# A nanobody on the helical face of a Nostocales leucine-rich repeat protein

A phenylalanine projecting from a helix marked the middle of this site, with other greasy side chains beside it and a lysine and an arginine toward one edge. The target was a leucine-rich repeat domain-containing protein from Nostocales, possibly just one domain of it, and the binder was a nanobody. Nothing was tested at the bench: the structures and all effects on binding were computed.

Target sequence: MTEAELLQVIEKAARDGVTKLDLRFNQLSSLPAEIGQLTNLKILRLRGNPLPIPPEILDRPKPGDVKKILNFYFLLQ

Starting nanobody: QVQLVESGGGSVQAGGSLRLSCAASGSTFRIAITGWFRQAPGKEREGVAALFWDDGDTYYANSVKGRFTVSLDNAKNTVYLQMNSLKPEDTALYYCAAIVLIPTDGSKYAYYKYWGQGTQVTVSA

Modelled complex:
Amino acid sequence: MTEAELLQVIEKAARDGVTKLDLRFNQLSSLPAEIGQLTNLKILRLRGNPLPIPPEILDRPKPGDVKKILNFYFLLQ
Amino acid sequence: QVQLVESGGGSVQAGGSLRLSCAASGSTFRIAITGWFRQAPGKEREGVAALFWDDGDTYYANSVKGRFTVSLDNAKNTVYLQMNSLKPEDTALYYCAAIVLIPTDGSKYAYYKYWGQGTQVTVSA
């Protein structure tokens, strides 16, 4: 998945108010800041991407906890 | 505007302890996560520990697990890093950083990152 394609997915997700977004195995090396605008998002699946996020963060306190994942990711950037 | 101010750095002998503070101040803000980072001369900055403000959960780099503890005093908007069993290789400039949520229009939030100025920790053999 390209960065342009990811931005389109995020834009549509924001318009549709989605609560779950599955981006597993998309060869993502970064997340755009726009992903933080998905305020209805409760579950974000990122497994299988070369992101600088420790696996234990992806699963804590439960798999795909969006707040912990995004807060940790943006802290590191 | 949010300001982060570190304090508590200094010089200690190996095996010693220090407690660093990261005090947050400024206008209306909500902190989501505070992290501690360190940078030694000639090395890249590395993450050391983090604390999630909502539920108090923590994360530690493998090099400091069991020796360092991060904690929060919510009333003072201050995050602490308790560093025990210090080693010469812990010598570095220590920074705190925070992700702050600032309300925008329409019930959305902007994510802002703020850094402190750093506090020096020197551990002698």

Numbering runs sequentially along each chain, without an antibody scheme. The phenylalanine was target F72, and the nanobody surrounded it with I33 from CDR1 and F52 and Y59 from CDR2. Framework F37 lay against target L75 and L76, while CDR3 covered target F74 and L75. At the edge, binder D55 and D57 met the basic pair, K68 and R60.

All substitutions were in the nanobody. Each mutant was compared with its parent, the best design at that point, and its changes were kept only if it became the new parent.

## CDR1 and the central helix

The I33S mutant scored far below the parent. In CDR1, I33 had rested on target N71, F72 and L75, and serine kept none of these contacts with any certainty, as the complex could no longer be placed reliably. A small hydroxyl side chain probably left too much greasy surface uncovered.

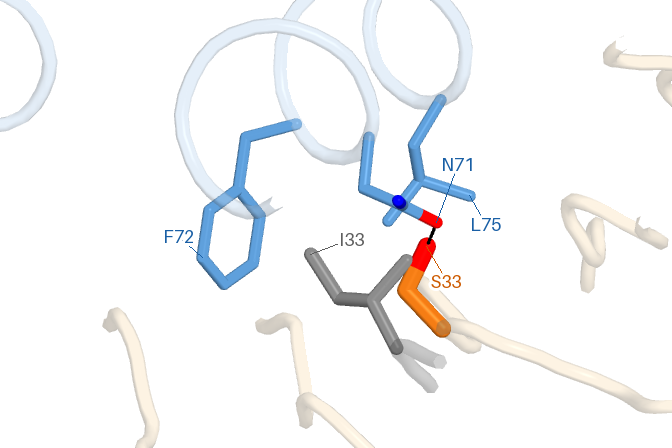
I33S beside target N71, F72 and L75, with the old side chain gray, the new one orange and target residues blue. Only one of the repeated predictions is pictured each time, with dashes for its possible hydrogen bonds; a bond that most other predictions lack is treated as absent in the text.

Predicted binding was weaker for I33V+D55E+D57Q+Y111D. Valine still reached target N71 and L75 but fell short of F72. In CDR2, E55 kept the salt bridge to target K68, while Q57 traded two salt bridges for a hydrogen bond to target R60. In CDR3, D111 gave up the tyrosine's contact with target F74. Lost nonpolar packing was a plausible cause, though no single substitution could be blamed.

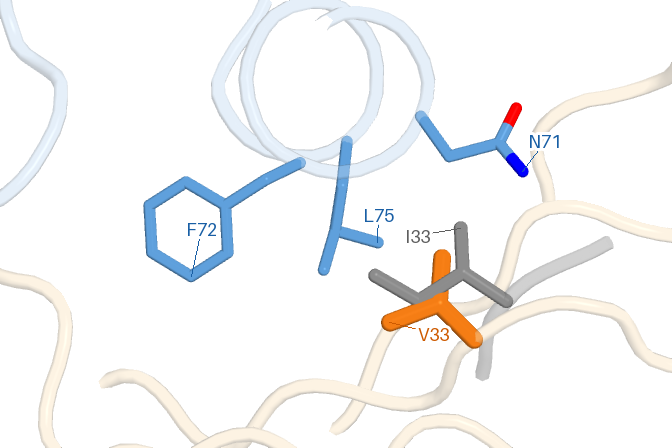
I33V with target N71, F72 and L75.

A32Q, in CDR1, was predicted to be harmless. Glutamine leaned on target N71 as alanine had, so there seemed to be room for a longer polar side chain. CDR3 picked up contacts around target Q37 and CDR2 shed some with target I57 and R60, for no net benefit.

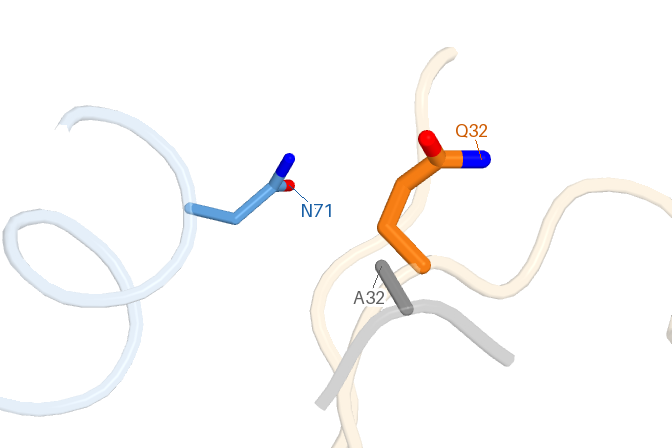
A32Q next to target N71.

I33N gave a far poorer predicted binder. Once again the contacts with target N71, F72 and L75 gave way to an uncertain docking. Asparagine is close to isoleucine in size, which suggested that the position needed hydrophobic character as well as bulk.

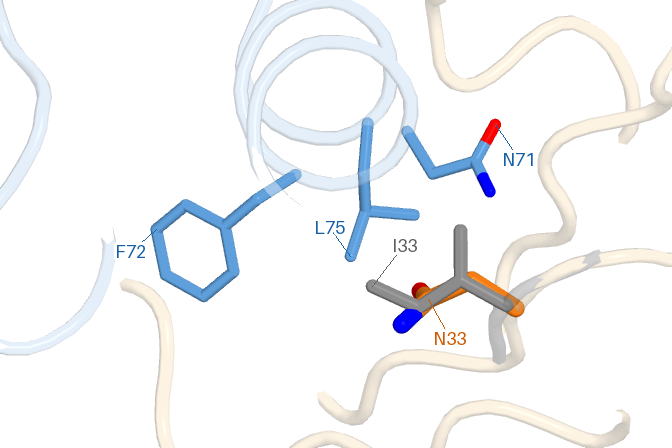
I33N laid onto the parent's pose, with target N71, F72 and L75.

The G35Y mutant was expected to be a much weaker binder. This glycine, at the end of CDR1, had only grazed target L75, and with tyrosine no dependable complex emerged. The ring probably had nowhere to go between the nanobody and the helix.

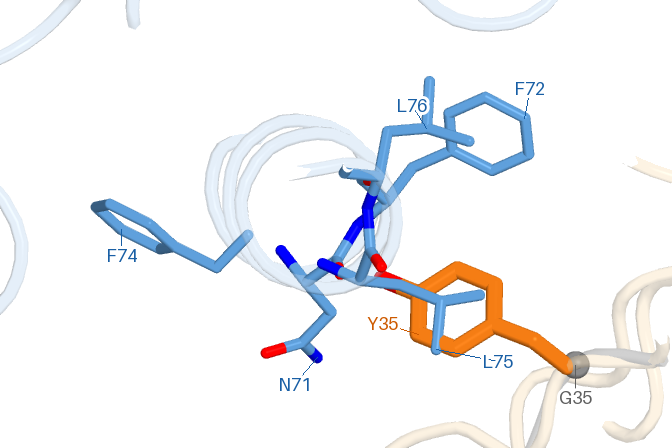
G35Y laid onto the parent's pose, near target F72, F74, L75 and L76.

## CDR3 and CDR2 on either side of the helix

L101N scored above the parent. The CDR3 leucine had made no lasting contact, whereas asparagine hydrogen-bonded to target N71. Two amides can donate to and accept from each other, so this likely gave a polar group on the helix a suitable partner. Elsewhere, binder K65 formed a salt bridge with target E56, and binder K108 and Y111 reached target Q37 and L70, respectively. This mutant became the parent.

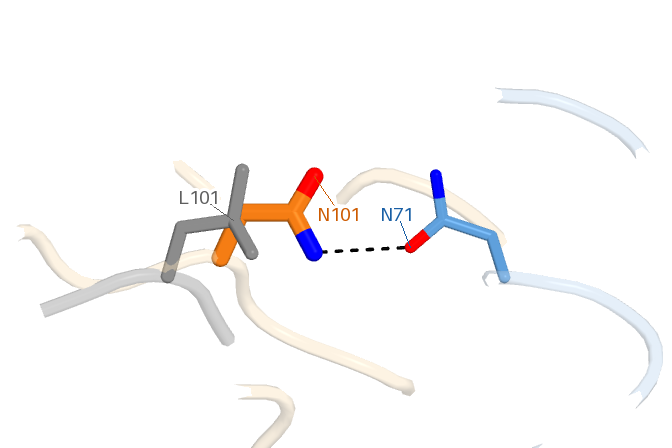
L101N with target N71.

With I99L, predicted binding was essentially unchanged. Leucine preserved this CDR3 position's packing on target F74 and L75 and added N71, which binder A32 and Y111 stopped touching. Either aliphatic shape apparently served.

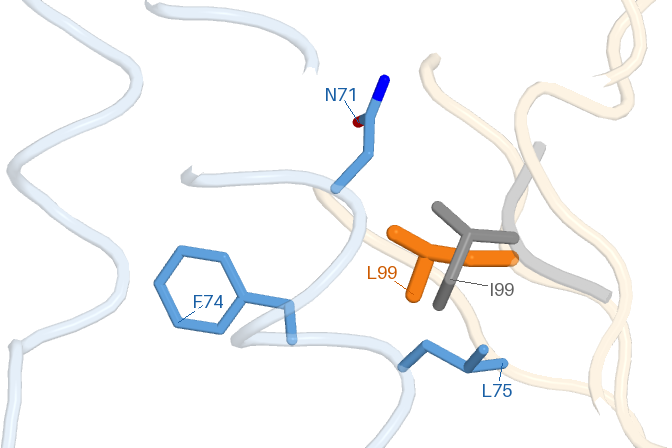
I99L against target N71, F74 and L75.

T58V+Y59T+I99V+N101I was predicted to be very harmful. In the parent, the T58 backbone had hydrogen-bonded to target R60, Y59 had covered target P54, E56, I57 and F72, I99 had lain on F74 and L75, and N101 had paired with N71. The mutant had no credible binding mode. Shrinking two packing residues while removing the amide may have been too much, but their shares could not be separated.

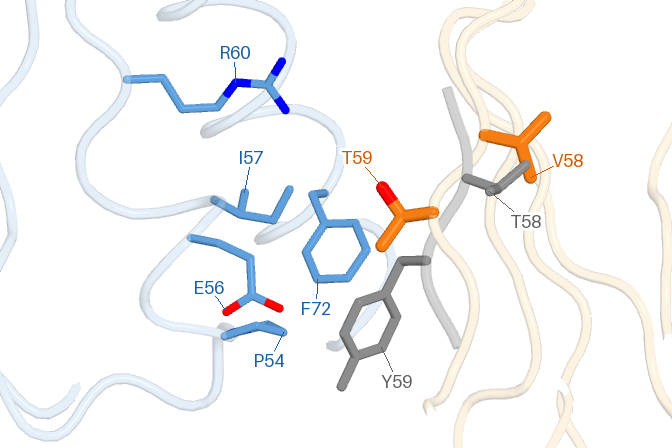
Y59T and T58V near target P54, E56, I57, R60 and F72.

F52W, in CDR2, scored level with the parent. Tryptophan stayed on target K68 and F72, let go of target I57, and added a hydrogen bond to the K68 backbone, something a phenyl ring cannot offer. Binder A50 also reached F72. The loss of the links from binder T58 to target R60 and binder K65 to target E56 may have offset these gains.

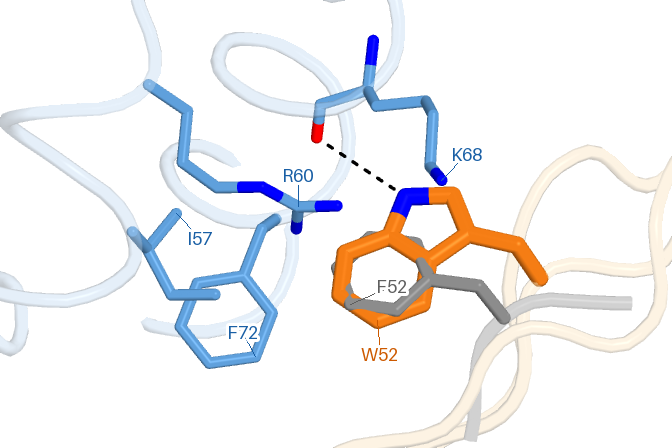
F52W among target I57, R60, K68 and F72.

The I99W mutant was a poorer predicted binder. The indole kept target F74 and hydrogen-bonded to N71, but it left L75, and binder N101 lost its own bond to N71. Since leucine had been tolerated here, the likely trouble was a bulky ring that missed L75 and competed with N101.

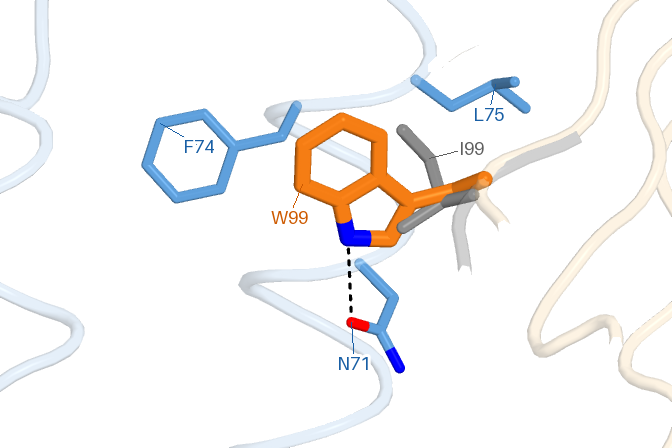
I99W with target N71, F74 and L75.

## The basic edge and the aromatic contacts

F52W+D57E left predicted binding about where it was. W52 held all of the phenylalanine's partners, target I57, K68 and F72, along with the bond to the K68 backbone. E57 bridged target R60 and K68 just as aspartate had, and binder D54 joined in on K68. The extra pairing brought no clear gain, perhaps because salt bridges exposed to water are worth little.

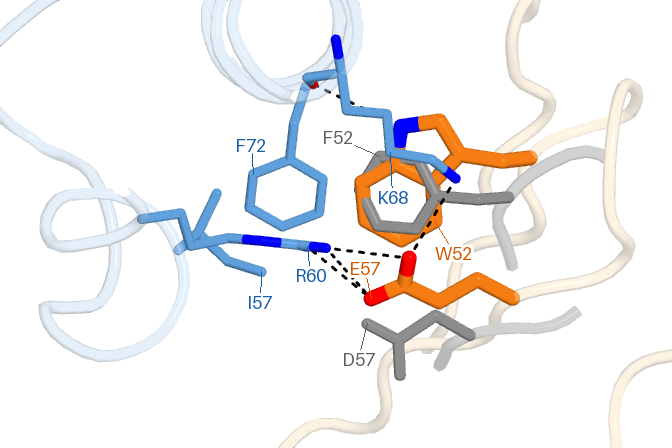
F52W and D57E with target I57, R60, K68 and F72.

D55W scored far below the parent. The CDR2 aspartate had formed a salt bridge with target K68, and without it the nanobody found no convincing position. Loss of the charge, the bulk of the indole, or both could have been responsible.

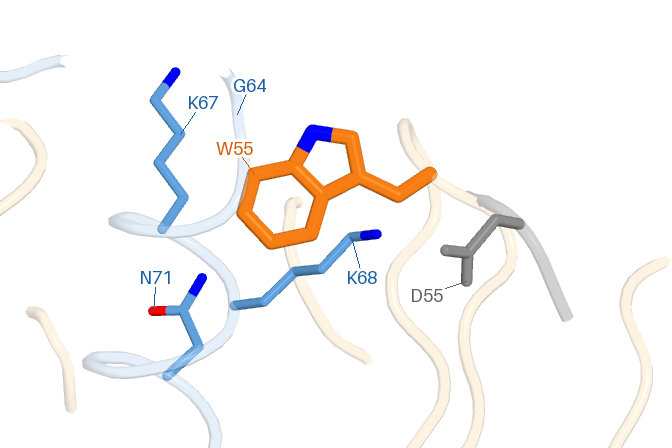
D55W near target G64, K67, K68 and N71.

Y111F was predicted to be harmless. The CDR3 ring remained on target L70, N71 and F74 and also touched G36, while a few contacts on the CDR2 side slipped away. The hydroxyl seemed dispensable on this largely nonpolar patch.

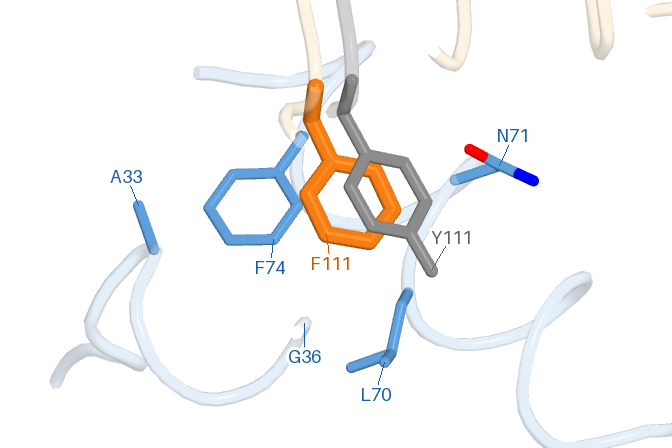
Y111F with target G36, L70, N71 and F74.

The D57G mutant scored about the same as the parent. Glycine gave up the salt bridges to target R60 and K68 and made no regular contact in their place. Those bridges evidently contributed less than their appearance suggested, possibly because binder D55 was still available to K68.

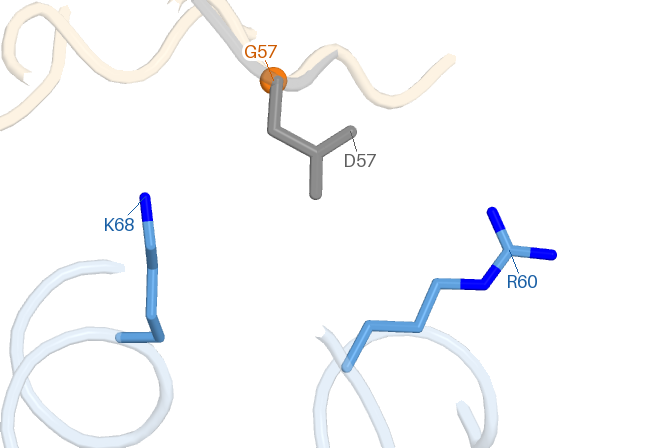
D57G beside target R60 and K68.

Y59I+I99L was expected to be a weaker binder. I59 kept target I57 and F72 but not P54 or E56, and binder F52 came away from F72. L99 lay on target N71, F74 and L75, as it had alone. Because I99L by itself had been neutral, suspicion fell on Y59I, whose shorter side chain covered less of the target.

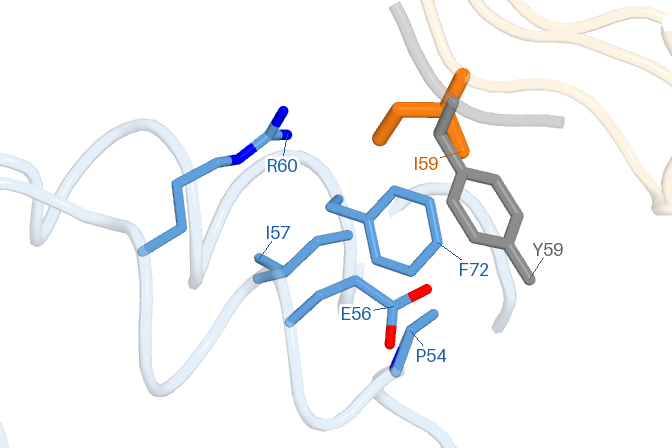
Y59I near target P54, E56, I57, R60 and F72.

## CDR3 and the rim of the site

Y59R+Y109W+Y111F+K113R made no appreciable difference to predicted binding. R59 lost the tyrosine's packing and brought positive charge close to target R60 and K68. In CDR3, Y109 had only brushed target G36, whereas W109 made a main-chain hydrogen bond with it and spread over target T39, K67 and L70. F111 kept the tyrosine's contacts. R113, like lysine, bonded to the backbone of target L75 and Q77, and it also leaned on Q77. Gains in CDR3 may have masked a cost at position 59.

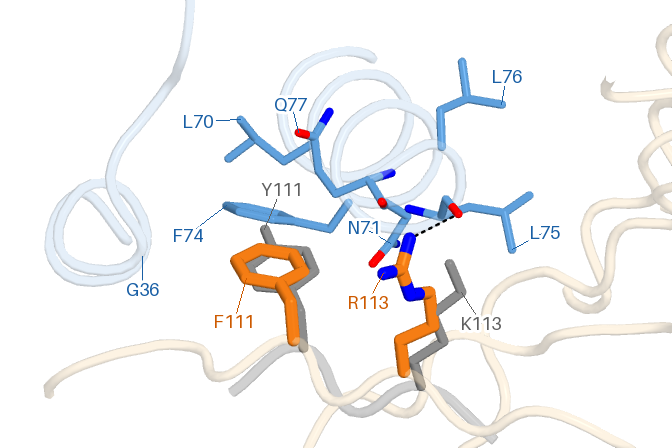
K113R and Y111F with target G36, L70, N71, F74, L75 and Q77.

F52W+D57E+Y109I+Y111F gave a better predicted binder. W52 again added the bond to the target K68 backbone, E57 kept both salt bridges, and binder A50 and D54 reached target F72 and K68, respectively. I109 paired backbone to backbone with target G36, and F111 covered target G36, L70, N71 and F74. Only Y109I was new, but it was never tried alone, and the G36 bond had also appeared in neutral mutants. Several small gains may have added up. All four substitutions passed into the new parent.

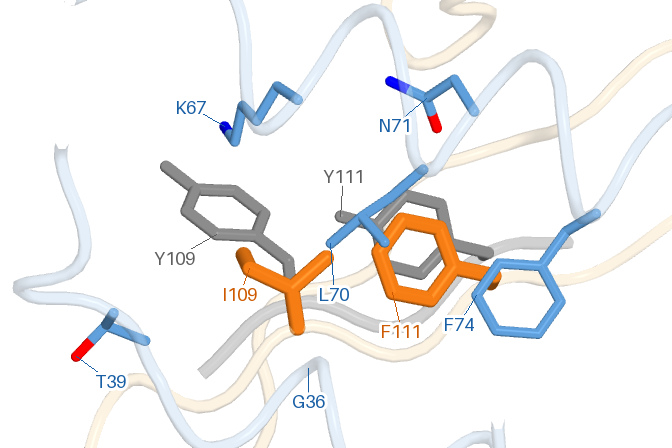
Y111F and Y109I with target G36, T39, K67, L70, N71 and F74.

For W52F+K108L+F111Y+Y112R, predicted binding was weaker. F52 lost target I57 and the bond to the K68 backbone, and of its target contacts Y111 retained only F74. L108 moved from the lysine's partner, target Q37, to G36 and V66, bonding to the G36 backbone. Position 112 stayed clear of the target with either residue. Thinner aromatic packing could explain the drop, although both restored residues had done as well as their replacements in earlier single mutants.

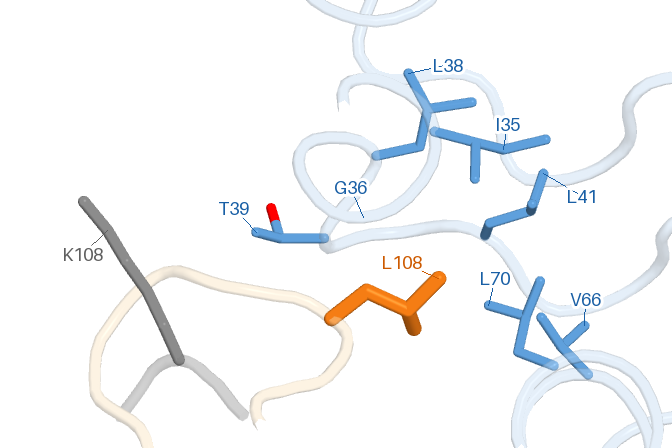
K108L with the parent laid onto the new pose, near target G36, T39, V66 and L70.

A32G+A110I scored above the parent. In CDR1, glycine reduced the alanine's contact with target N71 to a glancing one, and CDR3 position 110 had no persistent contact before or after. The gains lay elsewhere: binder I99 reached target N71 as F111 left it, N101 settled against target K67, and the S107 backbone hydrogen-bonded to target T39. The loops may have reseated, but the substituted residues' own contacts did not explain the result. Both changes were kept.

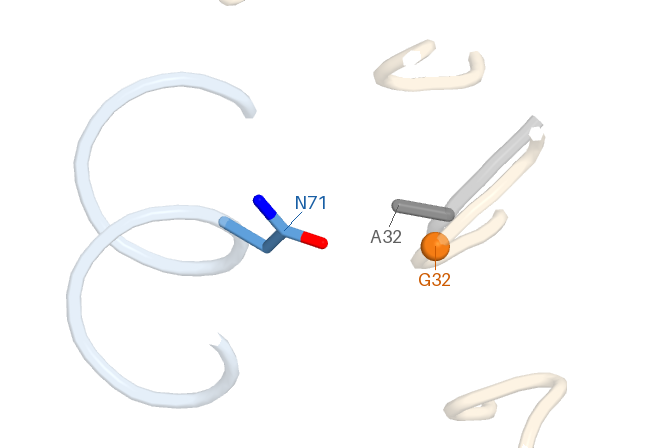
A32G next to target N71.

## What the target wants

That last mutant was the best design overall. It carried A32G+F52W+D57E+L101N+Y109I+A110I+Y111F, scored far above the starting nanobody, and had a confidently predicted interface.

Final nanobody: QVQLVESGGGSVQAGGSLRLSCAASGSTFRIGITGWFRQAPGKEREGVAALWWDDGETYYANSVKGRFTVSLDNAKNTVYLQMNSLKPEDTALYYCAAIVNIPTDGSKIIFYKYWGQGTQVTVSA

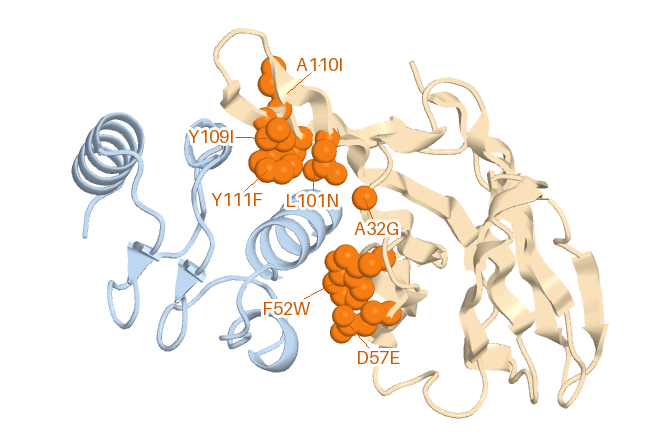
The final complex, with the target pale blue, the nanobody pale orange and side chains that differ from the start as orange spheres.

The predictions favored close hydrophobic cover over target F72, F74 and L75. On the nanobody, that meant isoleucine at 33, isoleucine or leucine at 99, and aromatic rings at 52, 59 and 111, with F37 alongside. Tryptophan at 52 and phenylalanine at 111 were favored only in combination with other changes.

Around that core, the predictions favored an asparagine at binder 101 to pair with target N71, the only single substitution that helped, and keeping the acid at 55 opposite target K68. The acid at binder 57 was optional, and position 32 tolerated quite different side chains. CDR3 completed the rim with hydrogen bonds involving its own backbone at target G36 and T39, and with K113 on the backbone of target L75.

The changes to avoid, by these predictions, were a polar residue at binder 33, a large ring at 35, tryptophan at 55 or 99, and probably a short side chain at 59.